# Minibinder substitutions against a Helotiales kinase domain-containing protein

The target was a fungal-type protein kinase domain-containing protein from Helotiales.

Target sequence: MKDSATAQWNIHINSSDLIKLKTGFESADMNDRWDITPKEADENGIIYIHISRSWTQEDHFILALKLNEEDGAEITSITWDQTVGEYRRDEESAKKQVVAVCRMMLECEFEALPFYDLRVLWSSRR

Starting binder: QKPLKYLTKEELVKVVREGEENPKKFIDIVNELIDSTVLSDEVKKELKEEVKEHYRLFGDPEDVLMLVLKALKNQ

Predicted starting complex, target first:
Amino acid sequence: MKDSATAQWNIHINSSDLIKLKTGFESADMNDRWDITPKEADENGIIYIHISRSWTQEDHFILALKLNEEDGAEITSITWDQTVGEYRRDEESAKKQVVAVCRMMLECEFEALPFYDLRVLWSSRR
Amino acid sequence: QKPLKYLTKEELVKVVREGEENPKKFIDIVNELIDSTVLSDEVKKELKEEVKEHYRLFGDPEDVLMLVLKALKNQ
Repeated sequence: MKDSATAQWNIHINSSDLIKLKTGFESADMNDRWDITPKEADENGIIYIHISRSWTQEDHFILALKLNEEDGAEITSITWDQTVGEYRRDEESAKKQVVAVCRMMLECEFEALPFYDLRVLWSSRR
Repeated sequence: QKPLKYLTKEELVKVVREGEENPKKFIDIVNELIDSTVLSDEVKKELKEEVKEHYRLFGDPEDVLMLVLKALKNQ
């Protein structure tokens, strides 16, 4: 990650989405454009989920998860790479993009959040 | 000058790294790669325009190279 920024998010995810994030996704061929890699919890019990481009293994997003005692987890913060070529990715774009990637690659629901069209947000043309 | 369909993942990653270090030169590199393919001149012209606009909007070298690879696969 070359030009990182971090923002608080504090959104709840259900147990189904937590399981999918903790399972992650390993790209199998060049068409799988992302790797999603859960790390072991740190000394404070925070689980970091790294979302990386599969070819370069460069992290574009890191989600910090705090387990909820009753159900699922909180995504407490997002860290993202602000620079993509000549484009600058702001906090709003980073949050929408990582949700769209997790929905596409892991089938996460993020039921409290609206649909985000990845073609409008990222690498596809209308 | 190696045809794009024979590039290994390692060679494609090298092109991506060069694009990350020098974004303005990246499109020139990709255009040379497109010219080395067996695609028709009409398809090459259309692909170069698509690649340039995508890179201007999103700035992502992996996506740009995937557009070229998909064009080769679909011919």

All structures here were modeled, so every effect on binding is a prediction rather than a measurement.

## L12M/R17T/F58S

In binder helix 1, L12 lay against target M30 and W55, while R17 touched target T56 and hydrogen-bonded to its backbone. F58, in helix 3, rested on target W122 and S123. Computed binding went down relative to the starting design, which remained the current lead. The mutant had no reliable pose. Shortening R17 or removing the F58 ring may have cost contacts, but the effects were not separated.

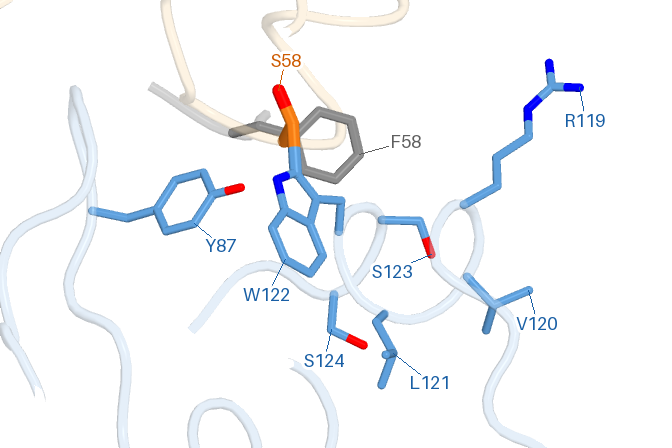
F58S near target W122 and S123, with the old side chain gray, the new one orange and target residues blue. Only one of the repeated predictions is pictured each time, with dashes for its possible hydrogen bonds; the description keeps to bonds found in a majority of the models.

## E20W

Binder E20, in helix 1, formed a salt bridge with target K2. Tryptophan here was predicted to be deleterious. The binder could not be placed with confidence, perhaps because a bulky, uncharged ring suited this charged patch poorly.

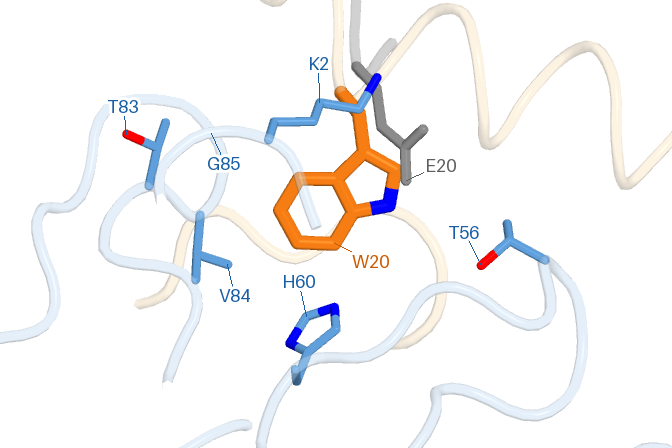
E20W overlaid on the earlier design's pose, near target K2, T56 and H60.

## E20L/L65Y/M66A

Binder E20 paired with target K2. In helix 4, L65 touched target W55, and M66 lay against target M30, R33 and W55. Together the substitutions lowered computed binding and left the pose uncertain. Alanine may have left a hydrophobic gap, tyrosine may have crowded W55, or losing the charge at position 20 may have mattered.

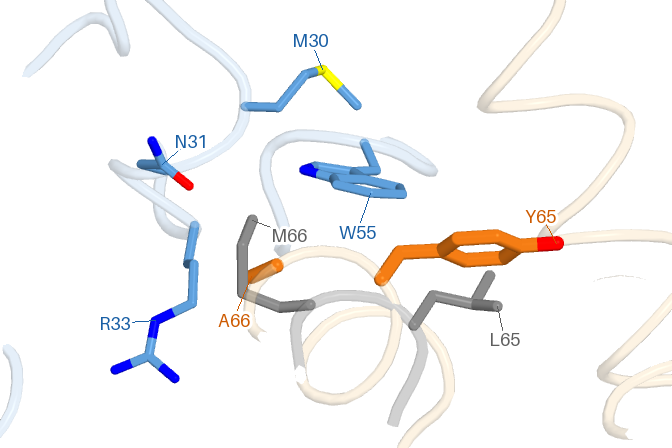
M66A and L65Y with target M30, N31, R33 and W55.

## L12I/E20R

Binder L12 contacted target M30 and W55, and E20 bridged to target K2. This mutant was predicted to be about neutral and was not carried forward.

I12 kept only the W55 contact. R20 formed a backbone hydrogen bond with target K2 and salt bridges with target E58 and D81, suggesting that this patch offered partners for either charge. Elsewhere, binder R56 and L57 gained backbone hydrogen bonds with target S124, while binder K9 left W55. Gains and losses may have balanced.

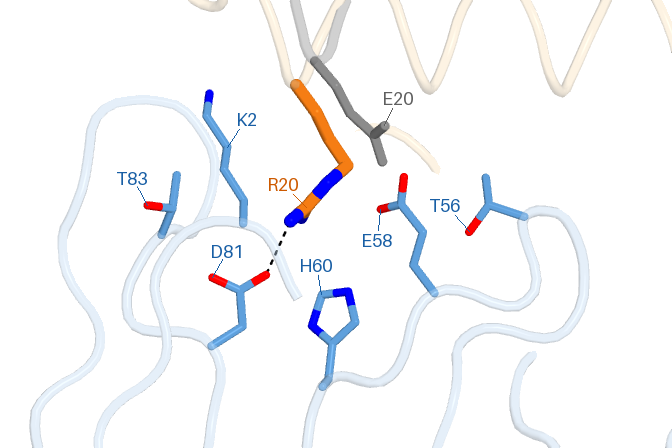
E20R with target K2, E58 and D81.

## E62F

Binder E62, in helix 4, formed salt bridges with target R33 and R53, lay against R53 and W55, and hydrogen-bonded to T56. With phenylalanine, computed binding fell, and no dependable pose emerged. A large ring unable to accept hydrogen bonds was probably a poor match for this polar site.

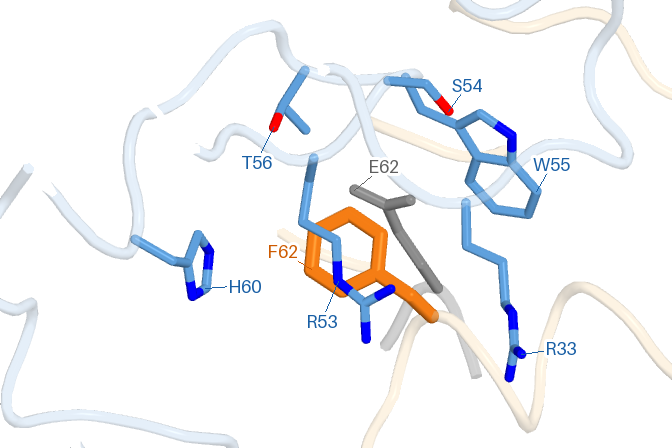
E62F among target R33, R53, W55 and T56.

## P23Q

P23, in binder helix 2, sat against target G85. The substitution was predicted to be deleterious, and the bound arrangement was unclear. Proline restricts the backbone and offers a compact nonpolar surface, and flexible glutamine may have given up both advantages.

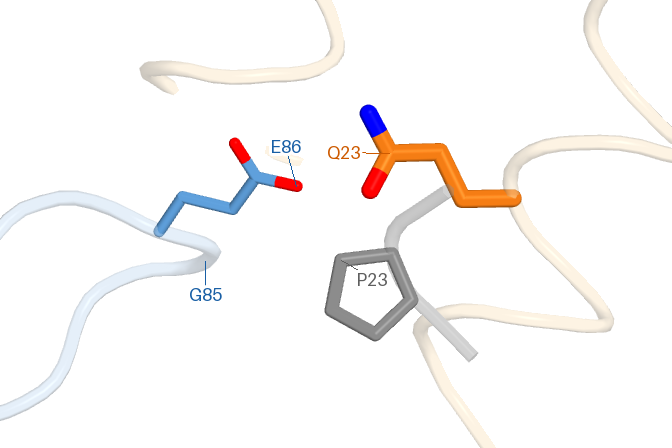
P23Q overlaid on the earlier design's pose, beside target G85 and E86.

## V16N

Binder V16, in helix 1, touched target W55 and T56. Computed binding dropped with asparagine, and the model settled on no clear pose. The likely cost was burying a polar amide where valine had supplied hydrophobic surface.

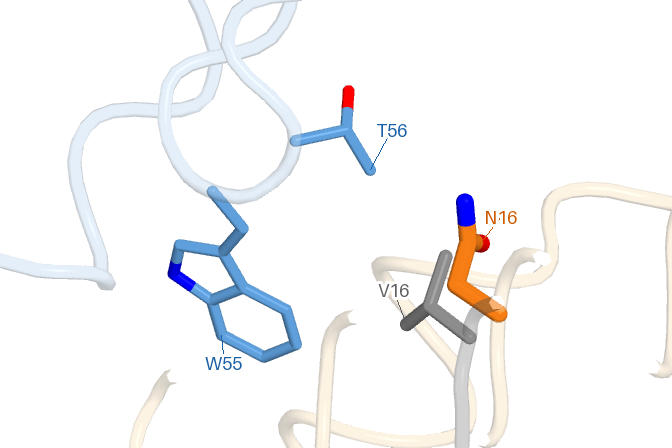
V16N beside target W55 and T56.

## V13Y/K73L

Binder V13, in helix 1, rested on target W55, whereas K73, in helix 4, only grazed target N31. The pair was predicted to be deleterious, with no trustworthy pose. Tyrosine may have been too large beside W55, although K73L could also have contributed.

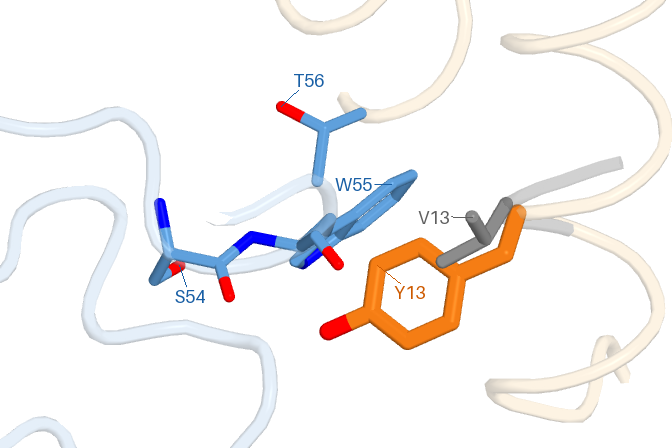
V13Y overlaid on the earlier design's pose, near target S54, W55 and T56.

## E53Q/E62M

Binder E53, in helix 3, had no persistent target contact, while E62 engaged target R33, R53, W55 and T56. Computed binding declined, and new contacts could not be assigned. Like phenylalanine, methionine removed the polar tip at position 62, a plausible cause that was not separated from E53Q.

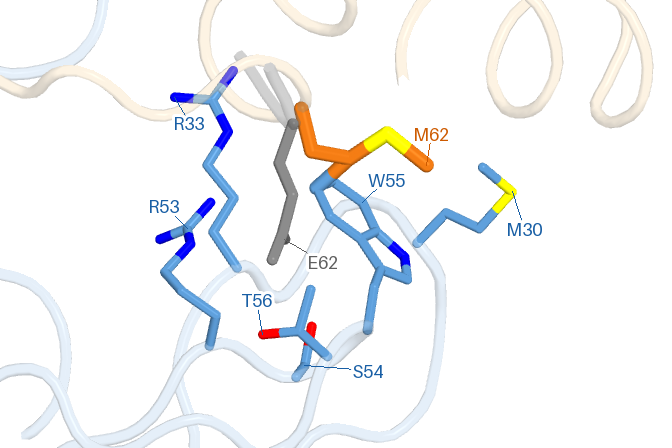
E62M among target R33, R53, W55 and T56.

## L12A/P61Y

Binder L12 lay against target M30 and W55, and P61, in helix 4, made no lasting target contact. Computed binding went up, and this mutant became the current lead.

A12 still touched target W55 but no longer reached M30. Y61 gained a contact with target G85, and binder M66 added one with target N31. The tyrosine may have extended the interface, and alanine may have let neighboring side chains settle around W55. Neither substitution was tested alone.

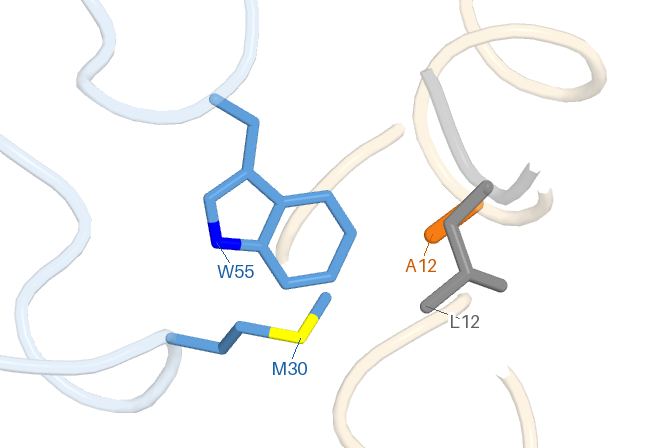
L12A with target M30 and W55.

## D63W

Binder D63, in helix 4, formed salt bridges with target R33 and R53. Against the current lead, tryptophan was predicted to be strongly deleterious. No reliable complex was obtained, probably because the arginines lost a compact acidic partner and faced a bulky ring instead.

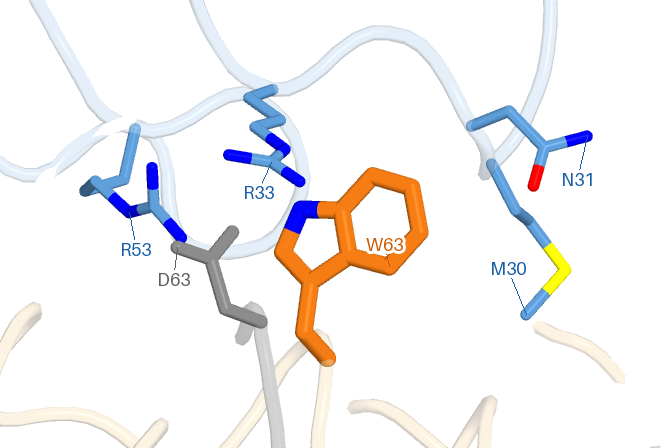
D63W with target R33 and R53.

## V13I/R17W/E20Q

Binder V13 touched target W55, and R17 lay on target T56 and hydrogen-bonded to its backbone. In the current lead, E20 only brushed target K2 and T56. Computed binding fell sharply, leaving the pose unresolved. Loss of the arginine's hydrogen bond was a plausible cause, though extra bulk at position 13 or lost charge at 20 could have added to it.

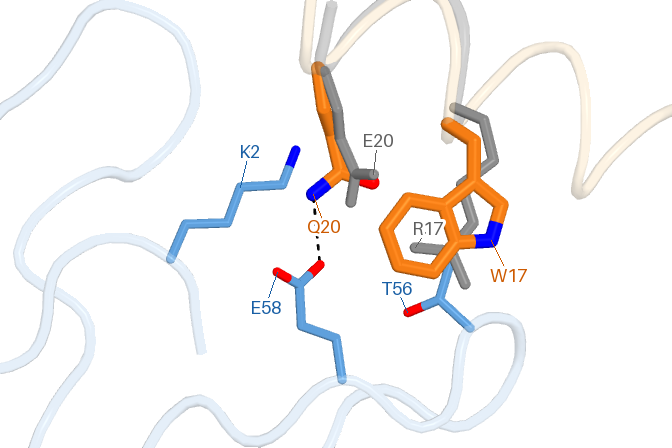
R17W and E20Q with target K2, T56 and E58.

## V16L/D60Y/E62R

Binder V16 contacted target W55 and T56. Loop residue D60 and nearby E62 each formed a salt bridge with target R53, and E62 also touched W55. The combination was predicted to be highly deleterious and gave no credible pose. Removing both acids and adding a positive charge probably repelled R53, while the share of V16L was unknown.

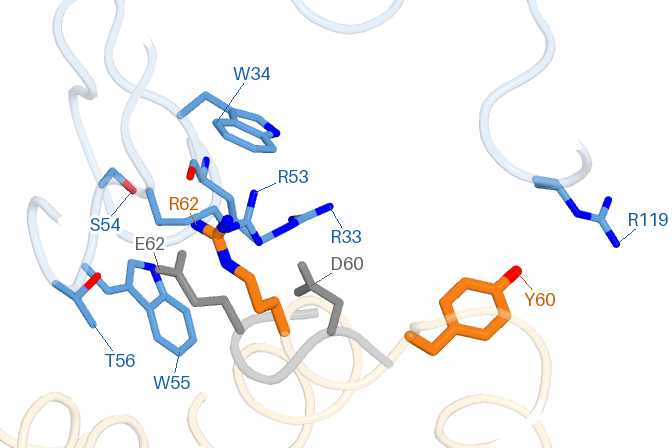
E62R and D60Y overlaid on the earlier design's pose, near target R33, R53 and W55.

## R17N

Binder R17 rested against target T56 and donated a hydrogen bond to its backbone. This substitution alone caused a large drop in computed binding. The pose was uncertain, but asparagine was probably too short to reproduce arginine's reach. That reading also fitted the losses in the mutants containing R17T and R17W.

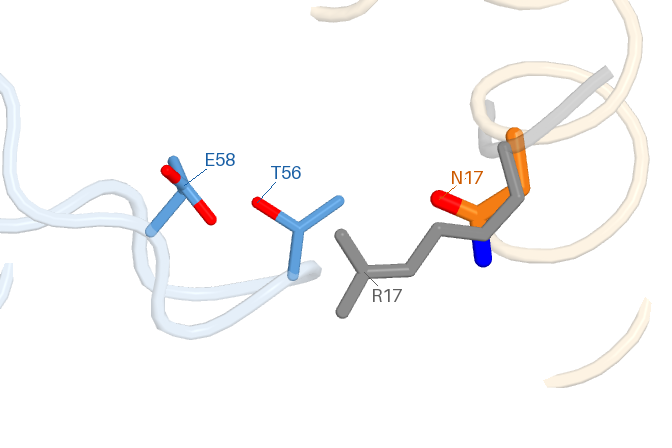
R17N beside target T56 and E58.

## K2P/E62Q/K73Q

Binder K2, in the N-terminal loop, and binder K73 had no stable target contacts. E62 lay against target R53 and W55 and formed a salt bridge with R53. The mutant was predicted to be strongly beneficial and became the current lead, retaining L12A/P61Y.

Q62 lost the salt bridge but stayed against R53 and W55, and it hydrogen-bonded to target S54 and the W55 backbone. Binder P2 made a backbone hydrogen bond with target N31, while Q73 found no steady partner. Binder L4 gained contacts with target M30 and N31, and binder L69 lost those with M30 and W55.

Glutamine has glutamate's length but can donate as well as accept hydrogen bonds. A site favoring a polar group of that size would also explain the results with phenylalanine, methionine and arginine. Still, the gain could not be assigned to E62Q alone.

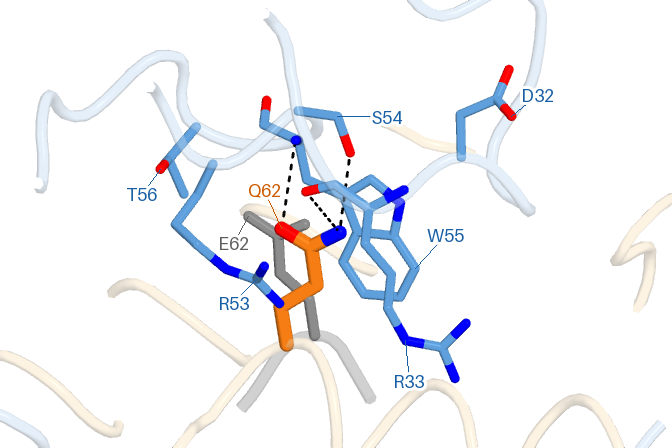
E62Q among target R33, R53, S54 and W55.

## E11I

Binder E11, in helix 1, had no sustained contact with the target. Isoleucine raised computed binding, and the substitution was carried into the current lead.

I11 made no steady contact either, so its own contacts did not explain the gain. Binder L69 now touched target M30 and N31, and Q73 hydrogen-bonded to N31, while binder P2 and L4 lost their contacts with that patch. An indirect effect on the packing of the binder's helices was possible.

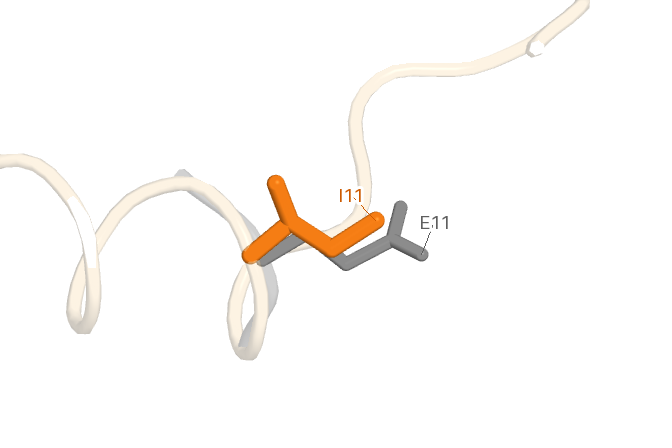
E11I, with no target residue near enough to be drawn.

## K9R/Y55L

Binder K9, in helix 1, lay along target M30 and W55, and binder Y55, in helix 3, rested on target E86. Computed binding went down steeply, so the current lead was kept.

The pose shifted. R9 retained only M30, and L55 scarcely reached target G85. Binder K24 lost its salt bridge with target E86, and binder R56 and G59 lost backbone hydrogen bonds with target Y87 and G85, respectively. Binder L4, V16 and R17 gained interactions with target M30, W55 and T56, respectively. The looser hold on the G85–Y87 loop probably outweighed these gains, though either substitution could have caused it.

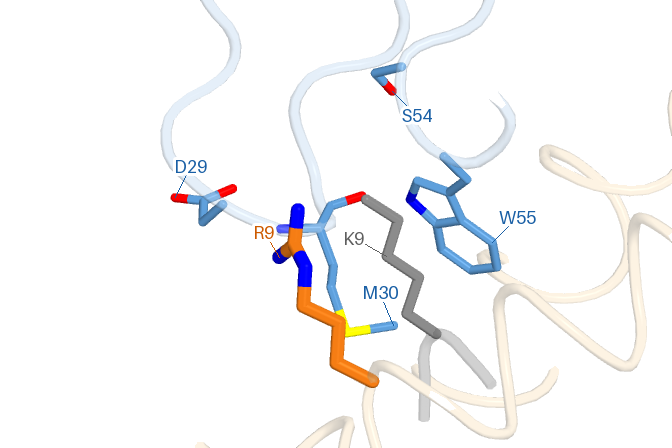
K9R with target M30 and W55.

## Final design

The best design carried K2P/E11I/L12A/P61Y/E62Q/K73Q. Its predicted binding was far better than that of the start, and its interface was modeled with confidence.

Final binder: QPPLKYLTKEIAVKVVREGEENPKKFIDIVNELIDSTVLSDEVKKELKEEVKEHYRLFGDYQDVLMLVLKALQNQ

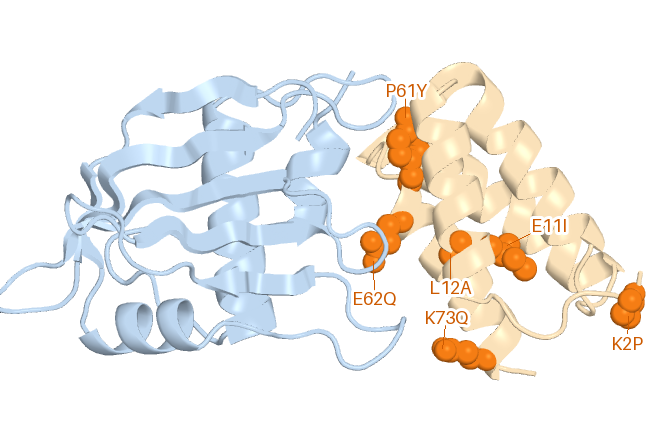
The final complex, with the target pale blue, the binder pale orange and side chains that differ from the start as orange spheres.

## What the predictions favored

Around target W55, the predictions favored a close-fitting nonpolar surface, supplied by binder A12, V13, L65, M66 and probably the aliphatic stem of K9. Beside target T56, they favored a compact hydrophobic residue at binder position 16 and a long arginine at 17.

Target R33 and R53 were best matched by acids at binder positions 60 and 63, with a medium-sized polar residue at 62, glutamine in the best design. Binder K24, Y55, R56, G59 and Y61 held the target's G85–Y87 loop through charge pairing, aromatic contacts and backbone hydrogen bonds. Binder L69 and Q73 met target N31, and isoleucine was preferred to glutamate at binder position 11, apparently indirectly.

The clearest things to avoid in the binder were large aromatics at 20, 62 or 63, asparagine at 16 or 17, and glutamine in place of P23. Combined mutants also argued, less directly, against a positive charge facing target R53, extra bulk around target W55, and changes that loosen contact with the G85–Y87 loop.